Mutating a nanobody against an ABM domain-containing protein

The target was an ABM domain-containing protein from Gammaproteobacteria.

Target sequence: MSFQLLVQFPVKPDQVDGFLQLLQGAKSRIAAAEGCEGVEVLHSTENPGKVVLSEIWQSKELHDAYAEKMRASGSMNAMAEFLAGAPESEFFEIS

Starting nanobody, numbered sequentially along the chain: DVQLVESGGGLVQPGGSLRLSCAASESISGIVQMAWYRQGPGEQRELVAVIIRGWPDWYADSVKGRFTISRDNAKNMVYLLMSNLRPEDTAVYYCNRRRDLPWGQGTQVTVSS

Predicted structure:
């Protein structure tokens, strides 16, 4: 059973273009990861600071393995400078 | 249902340290996000720190550089290491996965000379 992961980022308004560019690198790495079935970067049409990364994973375990590599590498450490607040994340079953 | 129980609070002098613990009733390995919140006397509950798998930790400006969130999946624990405590850190501290889920009892931290 596949899972949808949504990660919502509250981005500082003057940092959105840079953050979207940063996320293209993350999208490419996620798309290549074992167990990833799809990934999209979404930008709200009504709230300029709202960015959502949508990922589809074959299992939570495969996502966990990828996430551990990403934390160990430090490749997203620059992300904090772009954010106006805490990200929020949740897995969903695809109905 | 994963139940979360906070502990480790207490009375500490300004400049002191405490480590708060959040014990989960079941495995947290499949839980992507854990957070600490706090509520001071007469105040609204505020987000303090977030740990999200695959992304850098996030901290409120008021605690950045002094507090560290961490998780230990093998022990089903989330921690908040608090250093250089100030009287304004006095609050009931709660852990939760997201703000729209039920809250536990919390653990009281009191910073007083």

All structures and outcomes here were computed, and none was confirmed by experiment.

The first trial made I52→S and D57→I in the nanobody's CDR2. I52 had rested against target P87 and S89, and D57 had formed a salt bridge with target R71. Predicted binding was greatly reduced. No reliable pose emerged, perhaps because a hydrophobic contact and a charge pair were removed together.

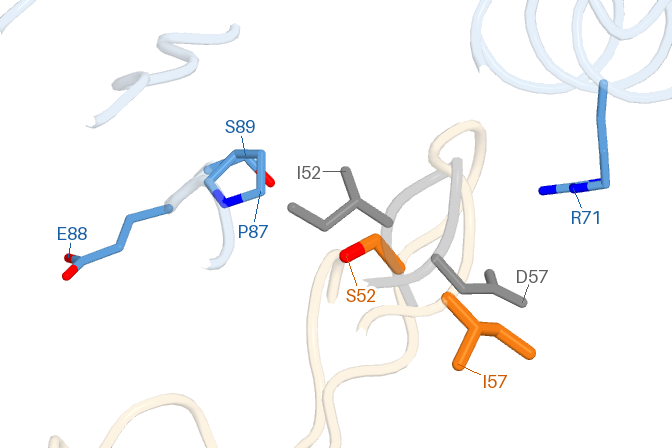
I52→S and D57→I near target R71, P87 and S89, with old side chains gray, new ones orange and target residues blue. Throughout, dashed lines are the polar contacts of just the one model drawn; the text goes by what most predictions agree on, which may be fewer bonds.

Trial 2 paired I52→K with W55→Y. Along from I52, the CDR2 tryptophan had lain in a hydrophobic pocket of target F9, L23, L53, M76 and M79. The pair was predicted to be very harmful, and the nanobody could not be placed with confidence. Burying a lysine charge or a tyrosine hydroxyl in such greasy surroundings could have been costly.

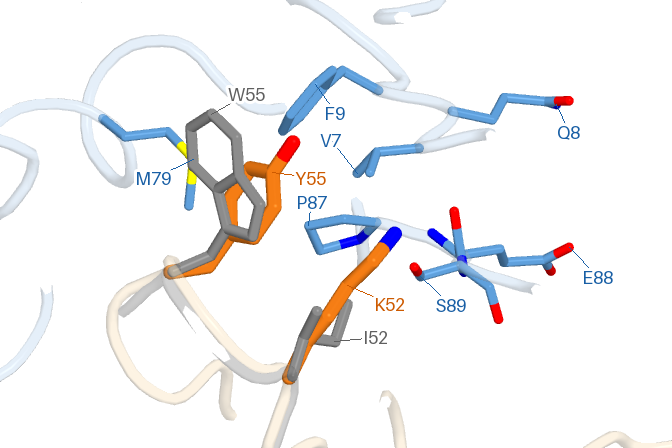
W55→Y and I52→K, overlaid on the earlier design's pose, near target V7, F9, M79 and P87.

Trial 3 combined G30→N in CDR1 with R99→E in CDR3. G30 had only grazed target K60, D64 and F91, and R99 had brushed target E88. Predicted binding fell sharply, with no dependable pose. Such light contacts explain little, though glutamate may have been repelled by E88, or the loop may have needed glycine's flexibility.

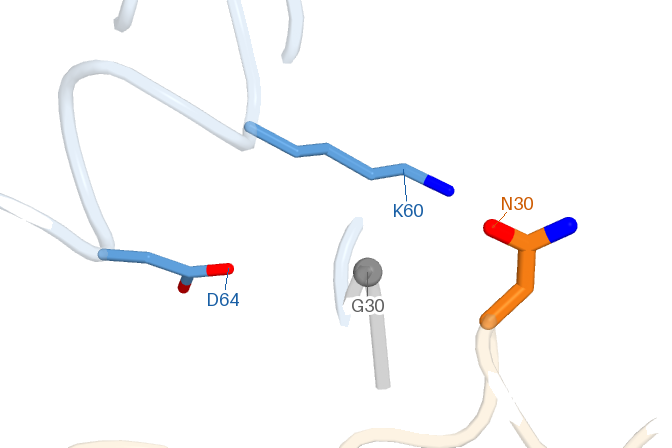
G30→N beside target K60 and D64.

In trial 4 the mutations were V32→R and P56→S. V32, in CDR1, had sat against target L5, S89 and F91, while P56, in CDR2, had leaned on target M76, N77 and M79. Together they were predicted to do serious harm, and the pose became uncertain. Arginine was probably too long and polar for the valine's niche, and losing proline may have loosened CDR2.

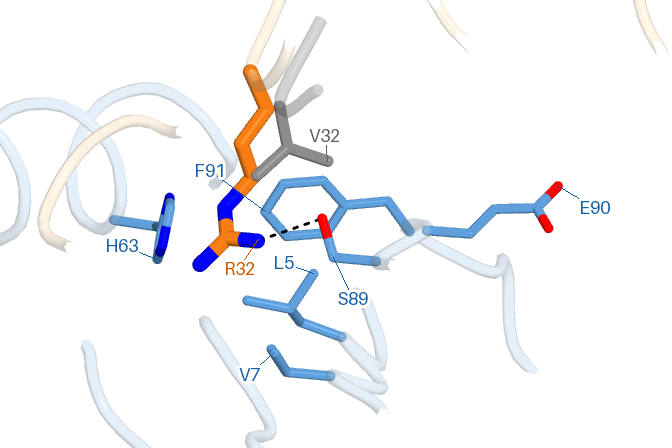
V32→R among target L5, H63, S89 and F91.

Trial 5 introduced G54→I and W58→N in CDR2. G54 had lightly touched target A67 and M70. W58 had covered the target's G85, A86 and P87 loop and hydrogen-bonded to the G85 backbone. Predicted binding was much reduced, without a credible pose. Asparagine could hardly replace the broad indole ring, and isoleucine may have crowded the target helix.

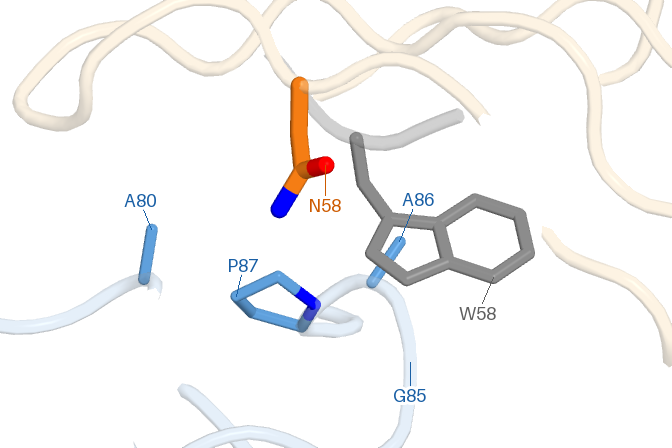
W58→N at target G85, A86 and P87.

Trial 6 tried I52→V, shortening the side chain on target P87 and S89, and G54→S, beside target A67 and M70. These were predicted to be very harmful. Again no pose was trustworthy, which suggested that position 52 needed its reach, that position 54 needed glycine, or both.

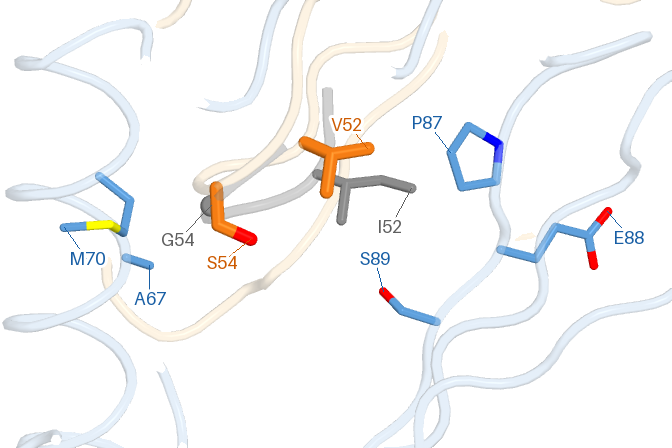
I52→V and G54→S near target A67, M70, P87 and S89.

Trial 7 made V32→A, at the contact with target L5, S89 and F91, and D57→G, at the salt bridge to target R71. Predicted binding was improved, and this became the working design. A32 settled against target S89, E90 and F91, while G57 made no lasting contact. The nanobody's I52 gained target V7 and E88, and its G30 backbone bonded to target K60, although R98 stopped packing against target E90. The smaller alanine may have allowed a closer approach to the strand, and the D57 salt bridge was apparently dispensable.

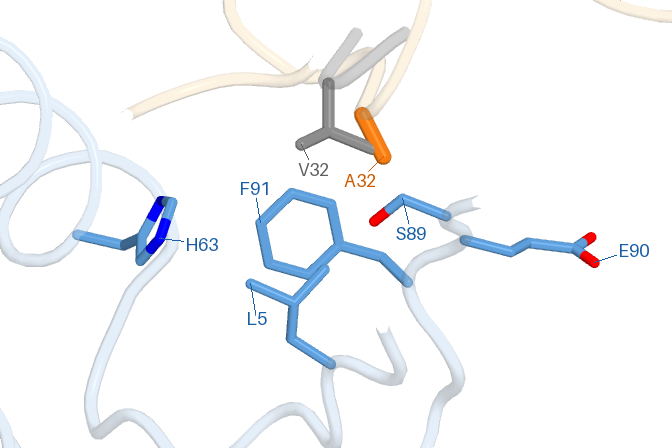
V32→A near target L5, S89, E90 and F91.

Trial 8 brought in G30→L and W58→F. G30 had made that backbone bond to target K60, and W58 still lay over target G85 to P87. The prediction was for greatly reduced binding, with no settled pose. Phenylalanine lacks the indole NH that could bond to G85, and leucine may have been too bulky for the glycine's place.

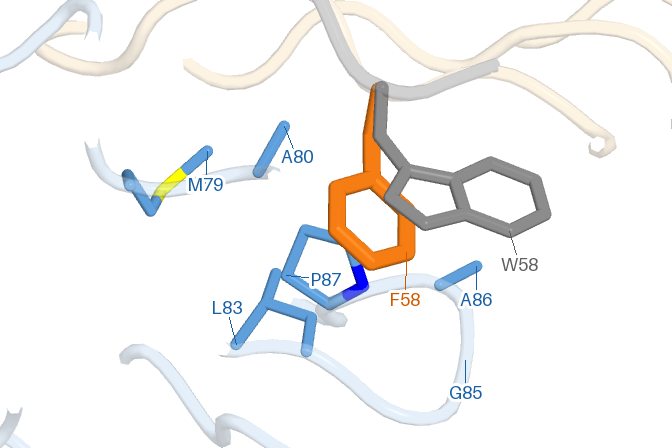
W58→F, overlaid on the earlier design's pose, near target G85, A86 and P87.

Trial 9 combined R53→S and W55→V in CDR2. R53 had bonded to the target's K60 backbone, lain against H63, D64 and F91, and formed a salt bridge with D64. W55 had filled the hydrophobic pocket. Predicted binding dropped steeply. S53 merely skimmed the target helix, V55 scarcely reached target M76, and I52 lost target V7. An almost empty pocket was a likely cause.

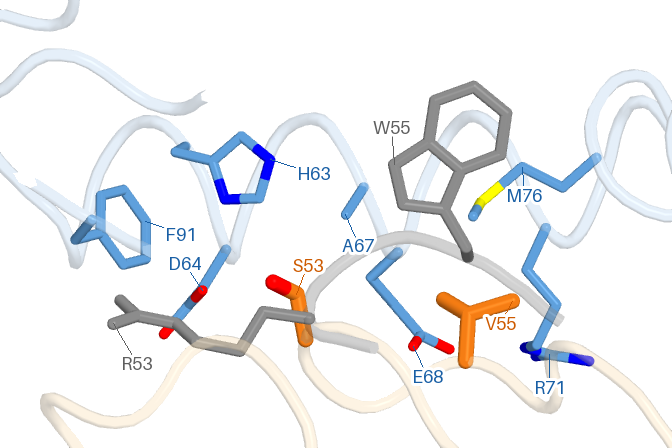
W55→V and R53→S, with the old nanobody overlaid on the new pose, near target H63, D64, A67 and M76.

Trial 10 made I31→Y and W55→F. I31, in CDR1, had held no consistent contact, whereas W55 had touched target F9, L23, L53, M70, M76 and M79. This pair was predicted to be helpful, and both mutations entered the working design. F55 packed against target V7, F9, M70, M76 and M79, and Y31 just reached target F91. The nanobody's R98 regained its packing on target E90 and bonded to the S89 backbone. A compact, wholly nonpolar ring plausibly suited the pocket, though its contribution could not be separated from that of Y31.

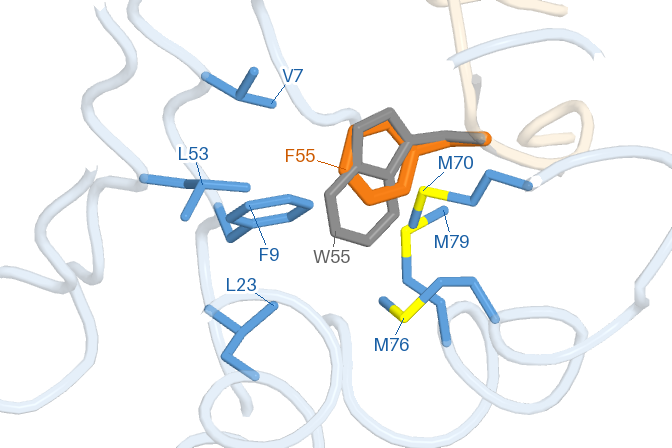
W55→F among target V7, F9, L53, M70, M76 and M79.

Trial 11 paired I52→Y with R53→G. I52 had touched target V7, P87, E88 and S89, and R53 had engaged target K60, H63, D64 and F91. Predicted binding was improved, so the working design took up both. Y52 packed against target V7, F9 and P87, while F55 gave up V7, and the G53 backbone bonded to target R71. In CDR1, S29 and the G30 backbone now bonded to target D64, G30 having left K60, and the A32 backbone bonded to target S89. Tyrosine seemed to reach further across the hydrophobic surface, and removing arginine may have opened D64 to CDR1.

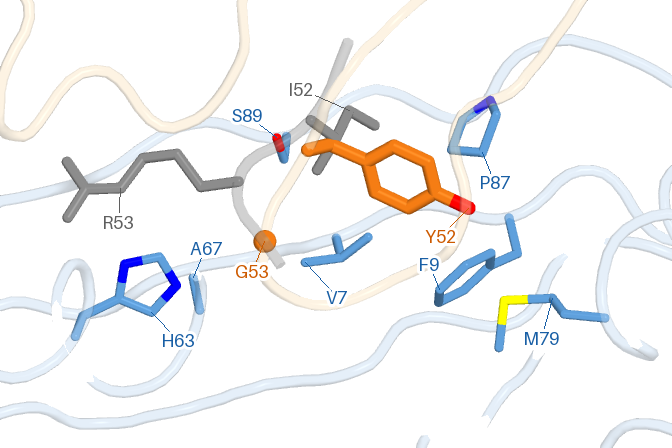
I52→Y and R53→G near target V7, F9, H63, A67 and P87.

Trial 12 introduced A32→I and Y52→I. A32 had nestled against target S89, E90 and F91, and Y52 had spanned target V7, F9 and P87. The mutations were predicted to be very harmful. I32 added target L5 but lost the backbone bond to S89, and I52 touched only target P87 and E88. Both CDR1 bonds to target D64 disappeared. The branched side chain at 32 may have pushed the loop outward while position 52 lost its reach.

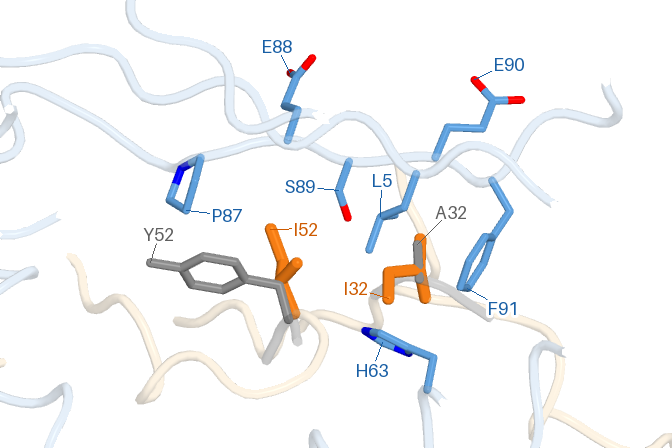
A32→I and Y52→I near target L5, P87, E88, S89 and F91.

Trial 13 tried Y31→I, at the faint contact with target F91, and W58→L, on the target's G85 to P87 loop. Predicted binding was greatly reduced, and no convincing pose remained. Earlier designs had docked with I31, so suspicion fell mainly on leucine, which offers neither a flat ring nor a hydrogen-bond donor.

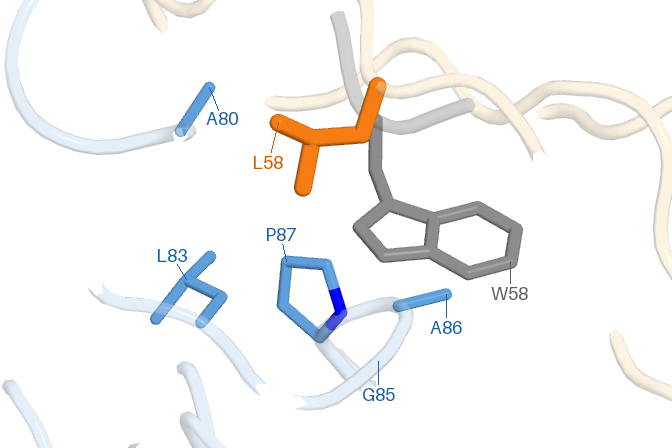
W58→L beside target L83, G85, A86 and P87.

Trial 14 made S29→F and A32→T in CDR1. S29 had hydrogen-bonded to target D64, and A32 had lain against target S89 to F91. A large loss of binding was predicted, with the pose unresolved. Phenylalanine could not supply the serine's bond, and threonine may have crowded the strand.

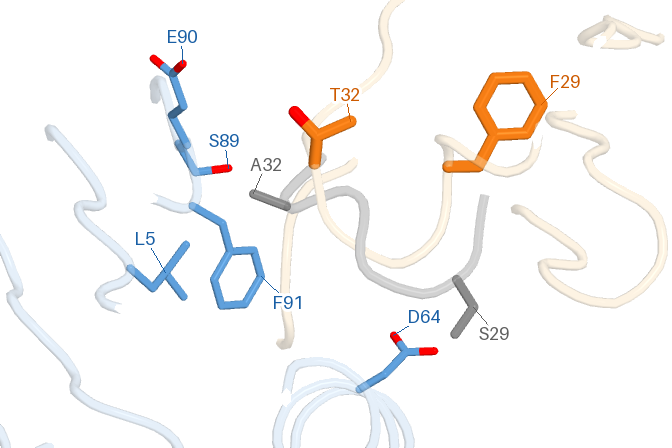
A32→T and S29→F near target D64, S89, E90 and F91.

Trial 15 combined I51→Q and W58→Q in CDR2. I51 had leaned on target R71, and W58 on target G85 to P87. The pair was predicted to be strongly harmful and gave no reliable placement. Glutamine can donate a hydrogen bond, but it probably lacked the nonpolar surface these positions had provided.

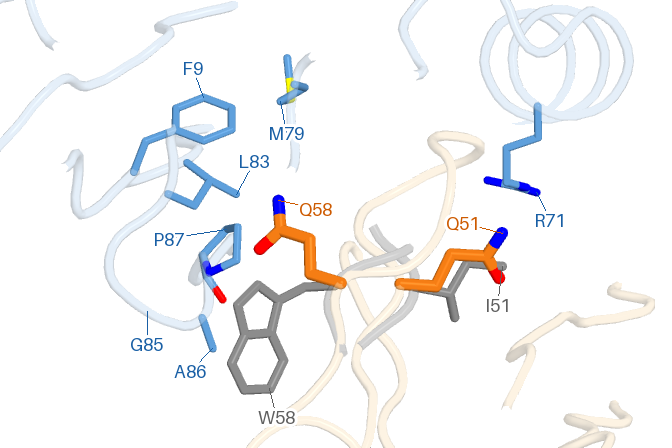
W58→Q and I51→Q, overlaid on the earlier design's pose, near target R71, G85 and P87.

Trial 16 introduced A32→V, against target S89 to F91, and W58→Y, over the target loop at G85. Predicted binding was far lower, and the pose was uncertain. Valine had been accommodated in the starting design but may no longer have fitted, and tyrosine would present its donor in a different place from tryptophan.

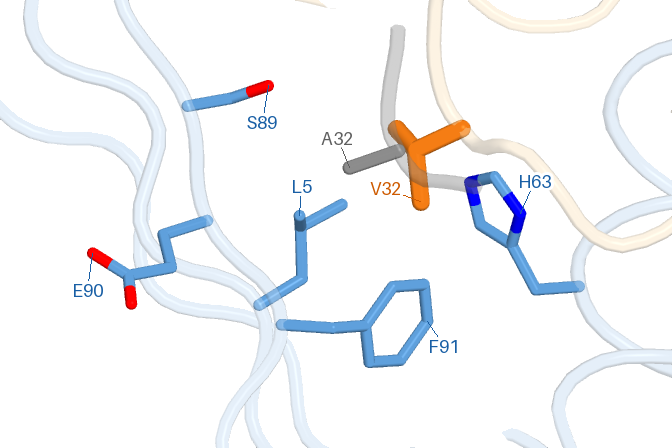
A32→V near target L5, S89, E90 and F91.

Trial 17 paired Q33→E in CDR1 with G53→S in CDR2. Q33 had hydrogen-bonded to target S89, including its backbone, and the G53 backbone to target R71. These were predicted to be very harmful. E33 kept only the bond to the S89 backbone, and S53 made glancing contacts without the R71 bond. Y52 gained a bond to the target's P87 backbone and G30 returned to target K60, but the CDR1 bonds to target D64 and the A32 bond to S89 were lost. Glutamate may have been unwelcome near target E88 and E90, and serine may have shifted the loops.

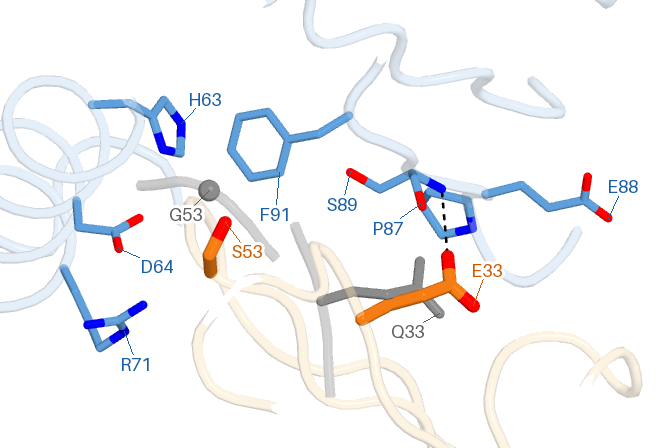
Q33→E and G53→S near target D64, R71, E88 and S89.

Trial 18 made Q33→F and G53→H, at the same hydrogen bonds to target S89 and R71. Predicted binding was severely reduced, and no pose could be trusted. Phenylalanine could not reproduce the glutamine's bonds, and histidine may not have fitted the rearranged loops.

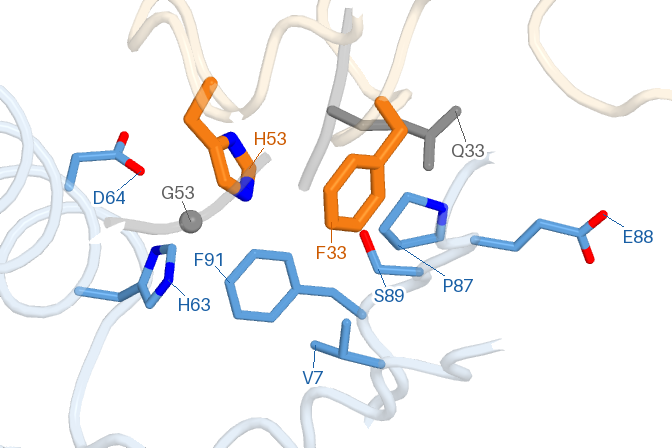
Q33→F and G53→H near target H63, D64, E88 and S89.

The best design was that of trial 11, carrying I31→Y, V32→A, I52→Y, R53→G, W55→F and D57→G. Its predicted binding was greatly improved over the start, and its modelled interface was confident.

Final nanobody: DVQLVESGGGLVQPGGSLRLSCAASESISGYAQMAWYRQGPGEQRELVAVIYGGFPGWYADSVKGRFTISRDNAKNMVYLLMSNLRPEDTAVYYCNRRRDLPWGQGTQVTVSS

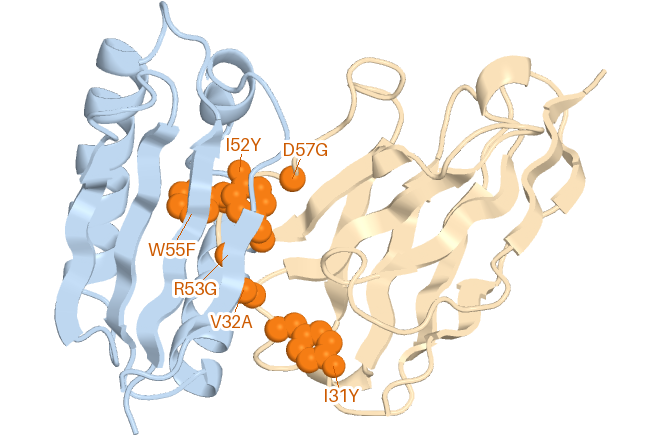
The final complex, with the target pale blue, the nanobody pale orange and the side chains that differ from the start as orange spheres.

Because mutations always came in pairs, the preferences at single positions remained inferences. The predictions favored nonpolar aromatic bulk in CDR2: F55 in the pocket of target F9, L53, M76 and M79, Y52 across target V7, F9 and P87, and W58 on the target's G85 loop. Every variant that replaced W58 fared much worse, even with another aromatic residue. Beside these anchors, I51 rested on target R71 and P56 on target M76.

Along the target's E88 to F91 strand, the predictions favored a small residue at nanobody position 32, a neutral hydrogen-bonding glutamine at 33, and R98 paired with target E90. Against the target helix they favored serine at 29 and glycines at 30, 53 and 54, with backbone bonds to D64 and R71. They argued against enlarging those small residues, putting a small or polar side chain in the pocket, or bringing negative charge toward the acidic strand.